# Reading a Binding Surface: An Antibody Fv Against a Biotin Attachment Protein

The surface this binder covers is a run of strand residues, many of them nonpolar, edged by loops that carry acidic side chains. It belongs to a biotin attachment protein from Comamonadaceae, and the sequence shown may be only one domain of it. The binder is an antibody Fv, with a heavy chain (VH) and a light chain (VL). Every structure and every verdict on binding here is computed; nothing has been measured in the laboratory.

Target sequence: MNITLPDAAWEGVEASVEALVDRWLVQEGDTVRQCQPLATVVLVKASQDIEAPMNGRVTHILVTAGHTFHRGQPIATLERLP

Starting design: VH: QVQLVQSGAEVRKPGASVKVSCKASGDSFGYLLISWVRQAPGQGLEWMGGIVPAFDYINYAQAFQGRVTITANESTSTAYMELSSLRSEDTAIYYCAREDEETDFTAYWGAGTLVTVSS VL: DIQMTQSPSTLSASIGDRVTITCRASEGVLKFLAWYQQKPGKAPKLLIYKASSLQSGAPSRFSGSGSGTDFTLTISSLQPDDFATYYCQQQYDATLTFGGGTKLEIK

Folding the sequences together gives this model.
Amino acid sequence: MNITLPDAAWEGVEASVEALVDRWLVQEGDTVRQCQPLATVVLVKASQDIEAPMNGRVTHILVTAGHTFHRGQPIATLERLP
Amino acid sequence: QVQLVQSGAEVRKPGASVKVSCKASGDSFGYLLISWVRQAPGQGLEWMGGIVPAFDYINYAQAFQGRVTITANESTSTAYMELSSLRSEDTAIYYCAREDEETDFTAYWGAGTLVTVSS
Amino acid sequence: DIQMTQSPSTLSASIGDRVTITCRASEGVLKFLAWYQQKPGKAPKLLIYKASSLQSGAPSRFSGSGSGTDFTLTISSLQPDDFATYYCQQQYDATLTFGGGTKLEIK
Repeated sequence: MNITLPDAAWEGVEASVEALVDRWLVQEGDTVRQCQPLATVVLVKASQDIEAPMNGRVTHILVTAGHTFHRGQPIATLERLP
Repeated sequence: QVQLVQSGAEVRKPGASVKVSCKASGDSFGYLLISWVRQAPGQGLEWMGGIVPAFDYINYAQAFQGRVTITANESTSTAYMELSSLRSEDTAIYYCAREDEETDFTAYWGAGTLVTVSS
Repeated sequence: DIQMTQSPSTLSASIGDRVTITCRASEGVLKFLAWYQQKPGKAPKLLIYKASSLQSGAPSRFSGSGSGTDFTLTISSLQPDDFATYYCQQQYDATLTFGGGTKLEIK
């Protein structure tokens, strides 16, 4: 499953604007719970957390701290766990 | 064709400060990490810190925390590194370097700025 | 800050040799590792990004491998132009630390 900054966060934001990963709160291989904060990101000078949408394990980190991403771009992948 | 043009060589006495500039050409100045890397004579590369200008997102290597200040001006596409409380051990070539937009790895380097600290 | 340990610090080799340089990170950096070549009086030059991807314009005799903490740069058949100092750098966390370097010399 791809982890993104949800579309709701991008409402009213021009399509060319990017967000930045400020820091990761988890590592690849970590087991996470639904709603657990995964990363802190910055969009239009506002900081927010991206949370796990379900219980799972972080399988890949695709965008590291200090790097930017577009709307809809995956920053990590999550494997569903019971 | 990204080019990084650095300011000229500097001579300073111990205890002073120095500010080196790095003017970038090309697109996407604000969204790409610009790093400062130094190399003392006969020594290895030492990452000092970096900035993502559009976010004012700044990180420093622990060894330089408290002595280095990195800033940028997006309107002039210029990054700055200021090192304070200079010592003779700070005599080095100071490089700026920028990430490639497609790979996000540091790929473009300035020619370096020699800073000499002598009594 | 993540510590990067290169070995060997100096390597003597002959033209045509297969050369291997290693880099170890104190913490996992996934595949976010680069290799640079530096010749005296010049800025470093990116050779390998993302552990194993060859940078545009770099000779195909260079290859990189590894992930996590252990990484290798290999030169398949050493050429005269390859006598230089090589650095690894992790770009996983917010502080982008270099290894101590490996000076490759003519035997």

Residues are numbered sequentially along each chain. On the target, the covered strands supply A19, L20, V21, D22, W24, V42, I61, G66, H67 and T68, while the loops supply S16 to E18, V26 to E28, T64 and A65. In the starting model, VH lies over the strands and reaches E18, and VL sits nearer T64 and E28. Each candidate below makes one replacement in the current lead, which at first is the starting design.

## 1. VL Y92W

After VL Y92W, how well does this binder bind? Probably better than before, so this candidate becomes the current lead. Position 92 is in CDR-L3, where Y92 rests against the target's T64. W92 keeps that contact and adds W24 and I61. A likely reason is that the larger aromatic ring covers more of this nonpolar patch.

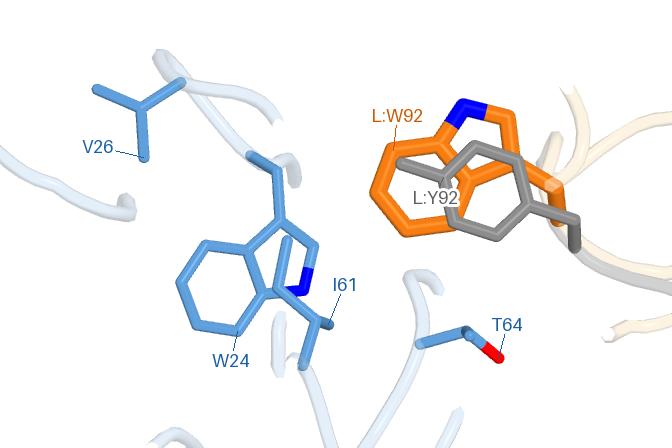
VL Y92W, with the old side chain in gray, the new one in orange and target residues W24, V26, I61 and T64 in blue. These views use one predicted model apiece and draw its polar contacts as dashes; a bond that most other predictions lack is treated as absent in the text.

## 2. VH F55N

Is the VH F55N variant worth pursuing for binding? No, it is predicted to bind worse, and the current lead stays. F55, in CDR-H2, sits against the target's A19, L20, V42 and T68. N55 keeps only L20 and gains a hydrogen bond to the backbone of E18. Elsewhere, VH Y57 loses its hydrogen bond to the backbone of D22. A small polar side chain probably suits this mostly nonpolar spot poorly.

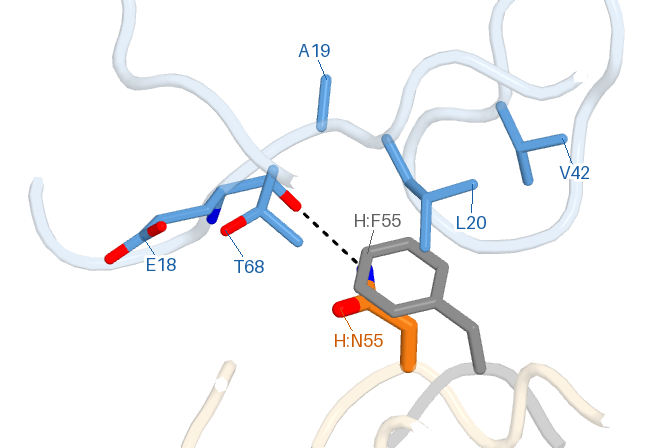
VH F55N beside target residues E18, A19, L20, V42 and T68.

## 3. VH F55W

What does VH F55W do to the binding of the binder? It is predicted to impair it badly, so the lead is unchanged. At the same CDR-H2 position, W55 still touches the target's A19 and V42 and picks up E18, but it gives up L20 and T68. The replacement is aromatic and nonpolar like F55, so its greater bulk is the likelier problem.

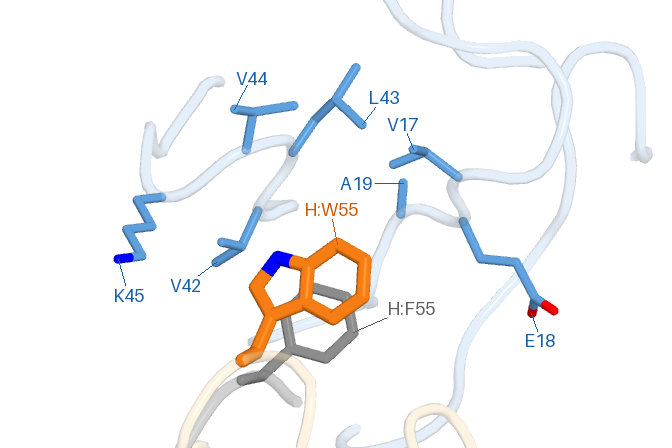
VH F55W beside target residues V17, E18, A19, V42, L43, V44 and K45.

## 4. VH F55I

VH F55I: keep or toss, binding-wise? Either, since predicted binding is about the same; the current lead is retained. I55 holds on to the target's L20 but loses A19, V42 and T68, and VH Y57 again loses its hydrogen bond to the backbone of D22. On contacts alone this candidate looks poorer, so they don't explain the even result. Perhaps staying nonpolar without adding bulk is enough here.

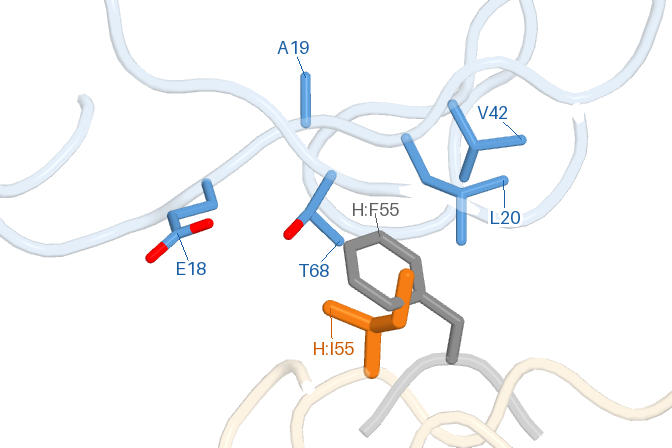
VH F55I beside target residues E18, A19, L20, V42 and T68.

## 5. VH Y57T

Does the VH Y57T variant weaken or strengthen the association of the binder with the target? It weakens it, by a large margin in the prediction, and the lead stands. Y57, also in CDR-H2, lies against the target's L20, D22 and G66 and hydrogen-bonds to the backbone of D22. T57 manages only a faint touch on D22. The shorter side chain, without a ring, probably cannot replace what tyrosine covers.

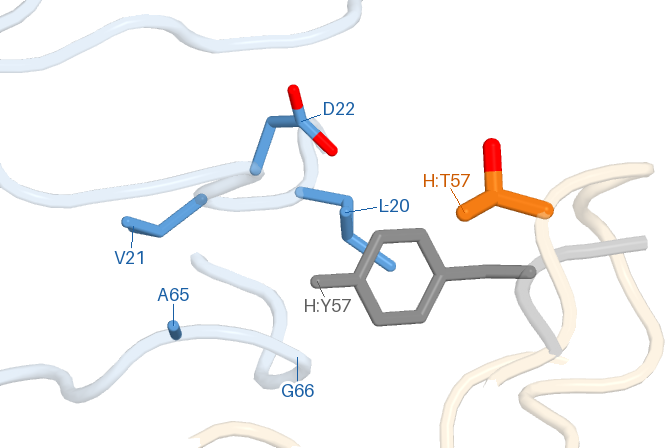
VH Y57T beside target residues L20, V21, D22, A65 and G66.

## 6. VH Y31L

Is VH Y31L deleterious to binding of the target? No, it is predicted to be neutral, and the current lead stays in place. Y31, in CDR-H1, sits against the target's E18 and T68, whereas L31 makes only slight contact with either. VL Q91 also loses a backbone hydrogen bond to T64, while VH E99 gains contact with H67. Those shifts may offset one another, though the contacts don't settle it.

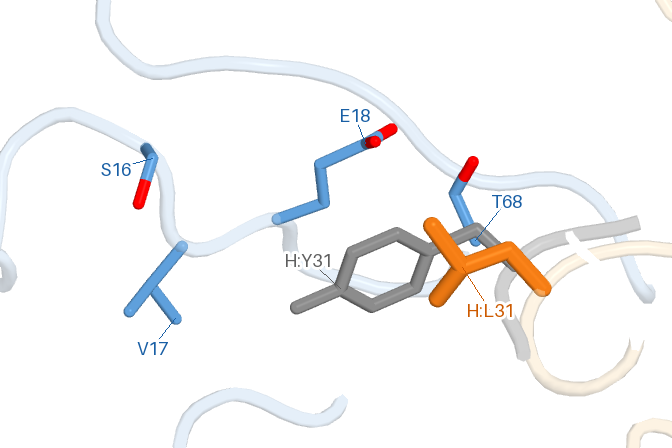
VH Y31L beside target residues S16, V17, E18 and T68.

## 7. VH V52F

After VH V52F, how well does this binder bind? Probably much less well than before, so the lead is kept. V52, in CDR-H2, nestles against the target's L20. With F52, the model never settles on a trustworthy placement of the binder, so there are no new contacts to interpret. Phenylalanine is also nonpolar but considerably larger, which suggests there is little room to spare.

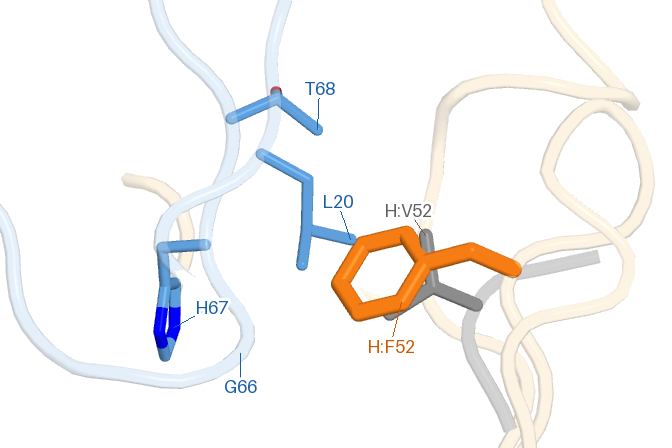
VH V52F beside target residues L20, G66, H67 and T68.

## 8. VL W92M

Is the VL W92M variant worth pursuing for binding? No, it is predicted to bind worse, and W92 remains in the lead. This candidate returns to CDR-L3, where W92 covers the target's W24, I61 and T64. M92 only grazes T64 and A65, and VL L30 loses its contact with I61. Methionine is nonpolar too, so the loss probably reflects the missing aromatic surface.

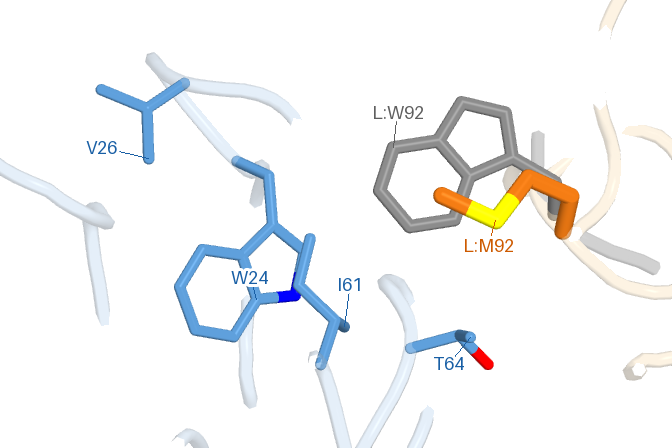
VL W92M beside target residues W24, V26, I61 and T64.

## 9. VH D104Q

What does VH D104Q do to the binding of the binder? It is predicted to enhance it, and this candidate becomes the current lead. Position 104 is in CDR-H3, close to the target's H67. Both residues touch H67 and hydrogen-bond to it through their own backbone. Q104 adds a side-chain hydrogen bond to the backbone of T68, and that extra polar contact is a plausible source of the gain.

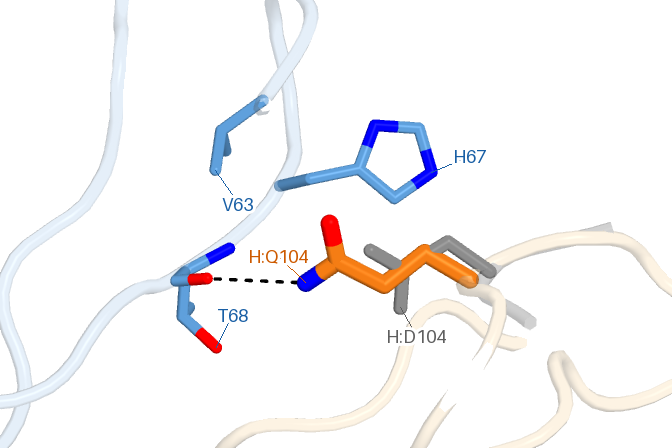
VH D104Q beside target residues V63, H67 and T68.

## 10. VH Y31K

VH Y31K: keep or toss, binding-wise? Toss; predicted binding worsens greatly, and the lead is unchanged. In the current lead, Y31 sits against the target's E18 and T68, with a backbone hydrogen bond to T68. K31 trades all of that for a salt bridge with E18, and VH Y57 and VL Q91 each lose a hydrogen bond. The new charge pairing probably doesn't repay the lost packing.

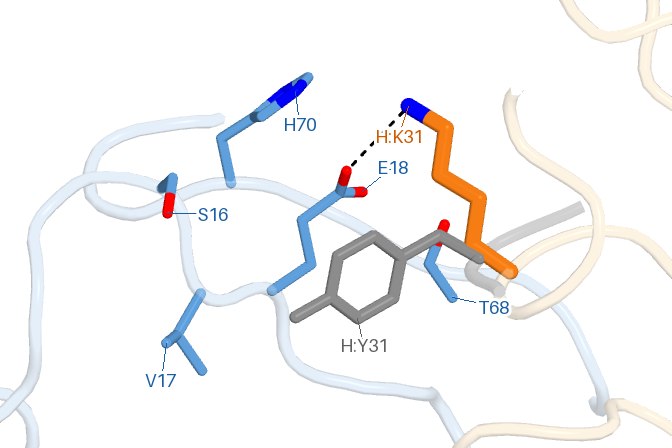
VH Y31K beside target residues S16, V17, E18, T68 and H70.

## 11. VL K31R

Does the VL K31R variant weaken or strengthen the association of the binder with the target? Neither, according to the prediction, so the current lead carries on. K31, in CDR-L1, has no steady partner on the target. R31 forms a salt bridge with E28, a sensible match of opposite charges, yet the candidate gains nothing from it. The contact may sit too far out to matter much.

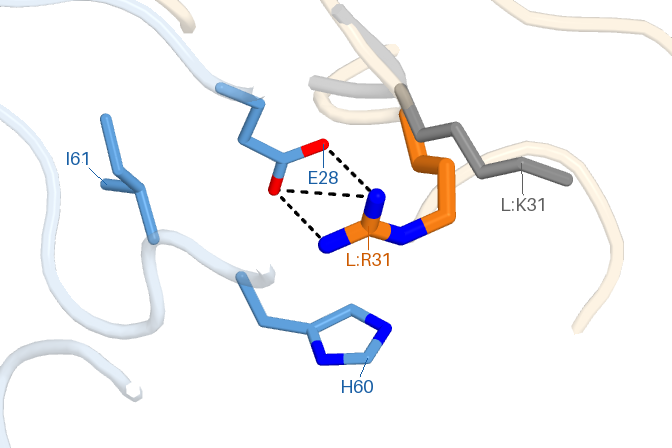
VL K31R beside target residues E28, H60 and I61.

## 12. VH Y31S

Is VH Y31S deleterious to binding of the target? Yes, strongly so in the prediction, and Y31 stays in the lead. S31 makes a hydrogen bond to the target's E18 but gives up the packing on E18 and T68 and the backbone hydrogen bond to T68. Like K31, it swaps broad contact for one polar link. Serine is probably too small to fill the space.

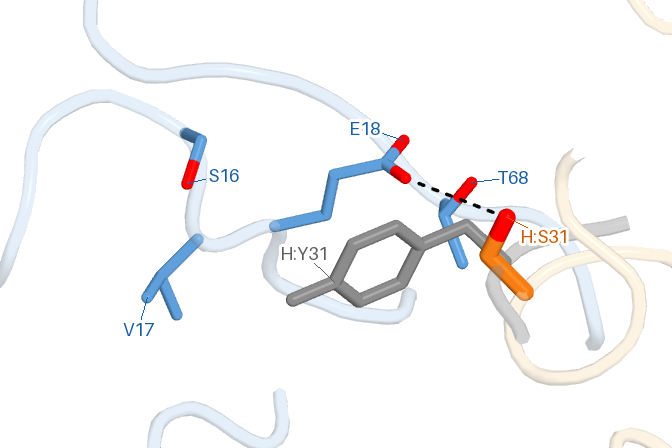
VH Y31S beside target residues S16, V17, E18 and T68.

## 13. VH Q104L

After VH Q104L, how well does this binder bind? Probably much less well than before, so the lead keeps Q104. In CDR-H3, L104 retains the contact with the target's H67 and the backbone hydrogen bond to it. What disappears is the side-chain hydrogen bond to the backbone of T68, which leucine cannot make. This spot seems to favor a polar side chain.

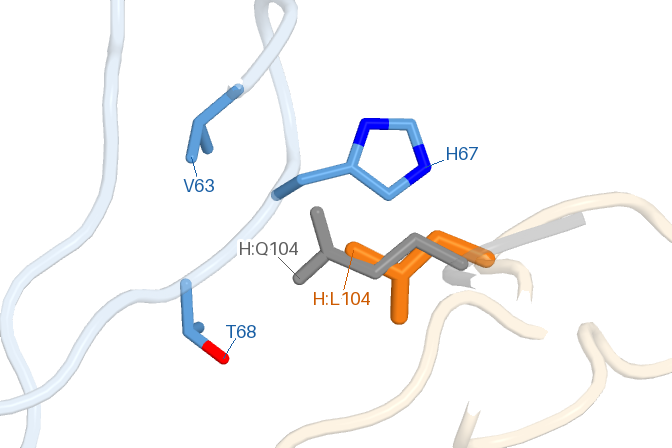
VH Q104L beside target residues V63, H67 and T68.

## 14. VH Y57R

Is the VH Y57R variant worth pursuing for binding? No, it is predicted to bind worse, and the lead stands. R57 in CDR-H2 still covers the target's L20, D22 and G66, keeps the hydrogen bond to the backbone of D22, and exchanges a side-chain hydrogen bond with D22 for a salt bridge. The contacts look just as good, so they don't explain the drop.

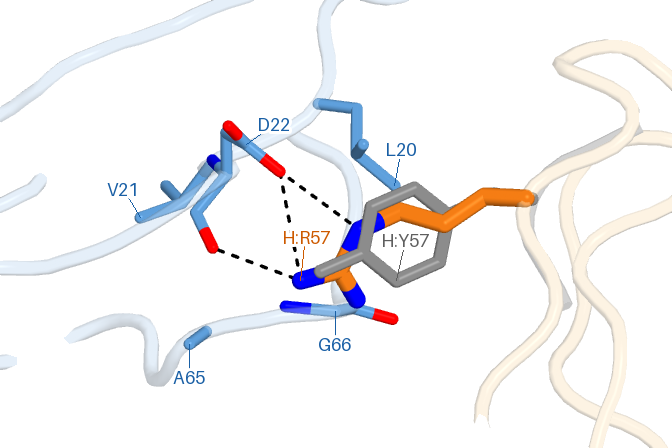
VH Y57R beside target residues L20, V21, D22, A65 and G66.

## 15. VH L33R

What does VH L33R do to the binding of the binder? It is predicted to enhance it, and this candidate becomes the current lead. L33, in CDR-H1, only skims the target's H67. R33 hydrogen-bonds to the backbone of A65, a link leucine's side chain cannot offer. Three hydrogen bonds vanish elsewhere, from VH Y31 and Q104 to T68 and from VH Y57 to D22, so the contacts explain the gain only in part.

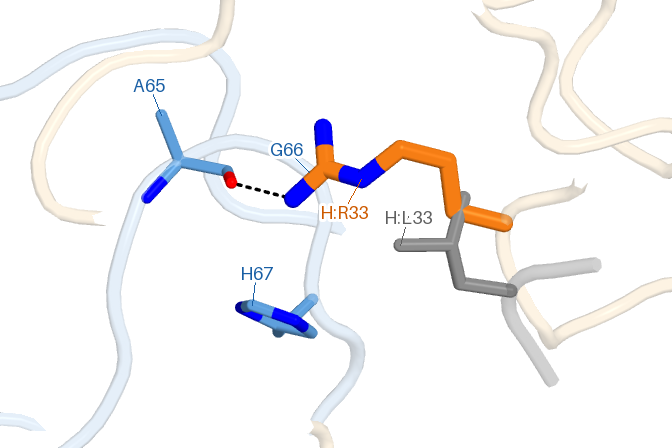
VH L33R beside target residues A65, G66 and H67.

## 16. VL Q91H

VL Q91H: keep or toss, binding-wise? Either; predicted binding is unaffected, and the lead is left as it is. Q91, in CDR-L3, barely meets the target's T64. H91 hydrogen-bonds to T64 through its backbone, and VH A54 gains a backbone hydrogen bond to K45. Neither addition appears to count for much.

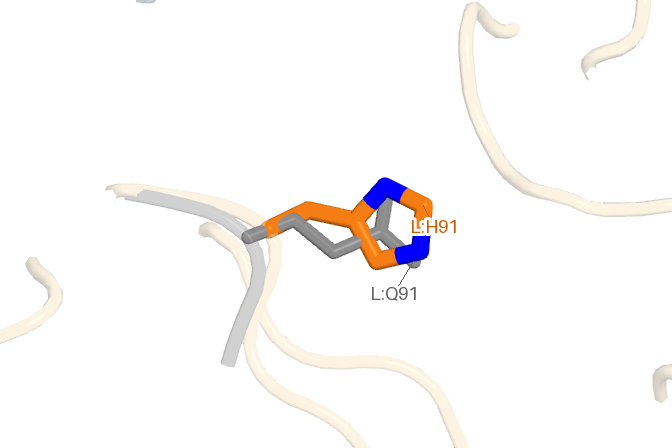
VL Q91H, with no target residue close enough to be drawn.

## The overall best

The best design is the one reached with VH L33R, which also carries VL Y92W and VH D104Q. It is predicted to bind far better than the starting design.

Final design: VH: QVQLVQSGAEVRKPGASVKVSCKASGDSFGYLRISWVRQAPGQGLEWMGGIVPAFDYINYAQAFQGRVTITANESTSTAYMELSSLRSEDTAIYYCAREDEETQFTAYWGAGTLVTVSS VL: DIQMTQSPSTLSASIGDRVTITCRASEGVLKFLAWYQQKPGKAPKLLIYKASSLQSGAPSRFSGSGSGTDFTLTISSLQPDDFATYYCQQQWDATLTFGGGTKLEIK

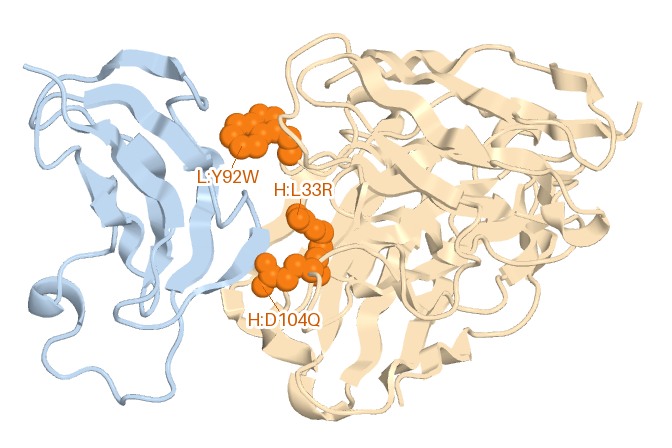
The whole final complex, with the target in pale blue, the binder in pale orange and the side chains that differ from the start as orange spheres.

## What this target wants from a binder

The predictions favor a nonpolar center in CDR-H2, closely fitted to the target's L20. V52 should stay small, judging by the one larger residue tried. Position 55 accepts phenylalanine or isoleucine, but not asparagine or the bulkier tryptophan. Y57, beside D22, is best left as tyrosine, since both threonine and arginine cost binding.

Around that center, VH 31 wants tyrosine or leucine near E18 and T68, not serine or lysine. VH 104 favors glutamine over aspartate, and leucine is a poor choice, though the hydrogen bond to T68 is absent from the final model and can't be the whole story. VH 33 gains from an arginine that reaches the backbone of A65. VL 92 calls for a broad aromatic, with tryptophan ahead of both tyrosine and methionine over W24, I61 and T64.

VL 31 and 91 look tolerant, so they are unlikely places to find large gains. Above all, avoid counting on a new salt bridge by itself: pairings with E18, D22 and E28 each appear in a candidate, and none is predicted to improve binding.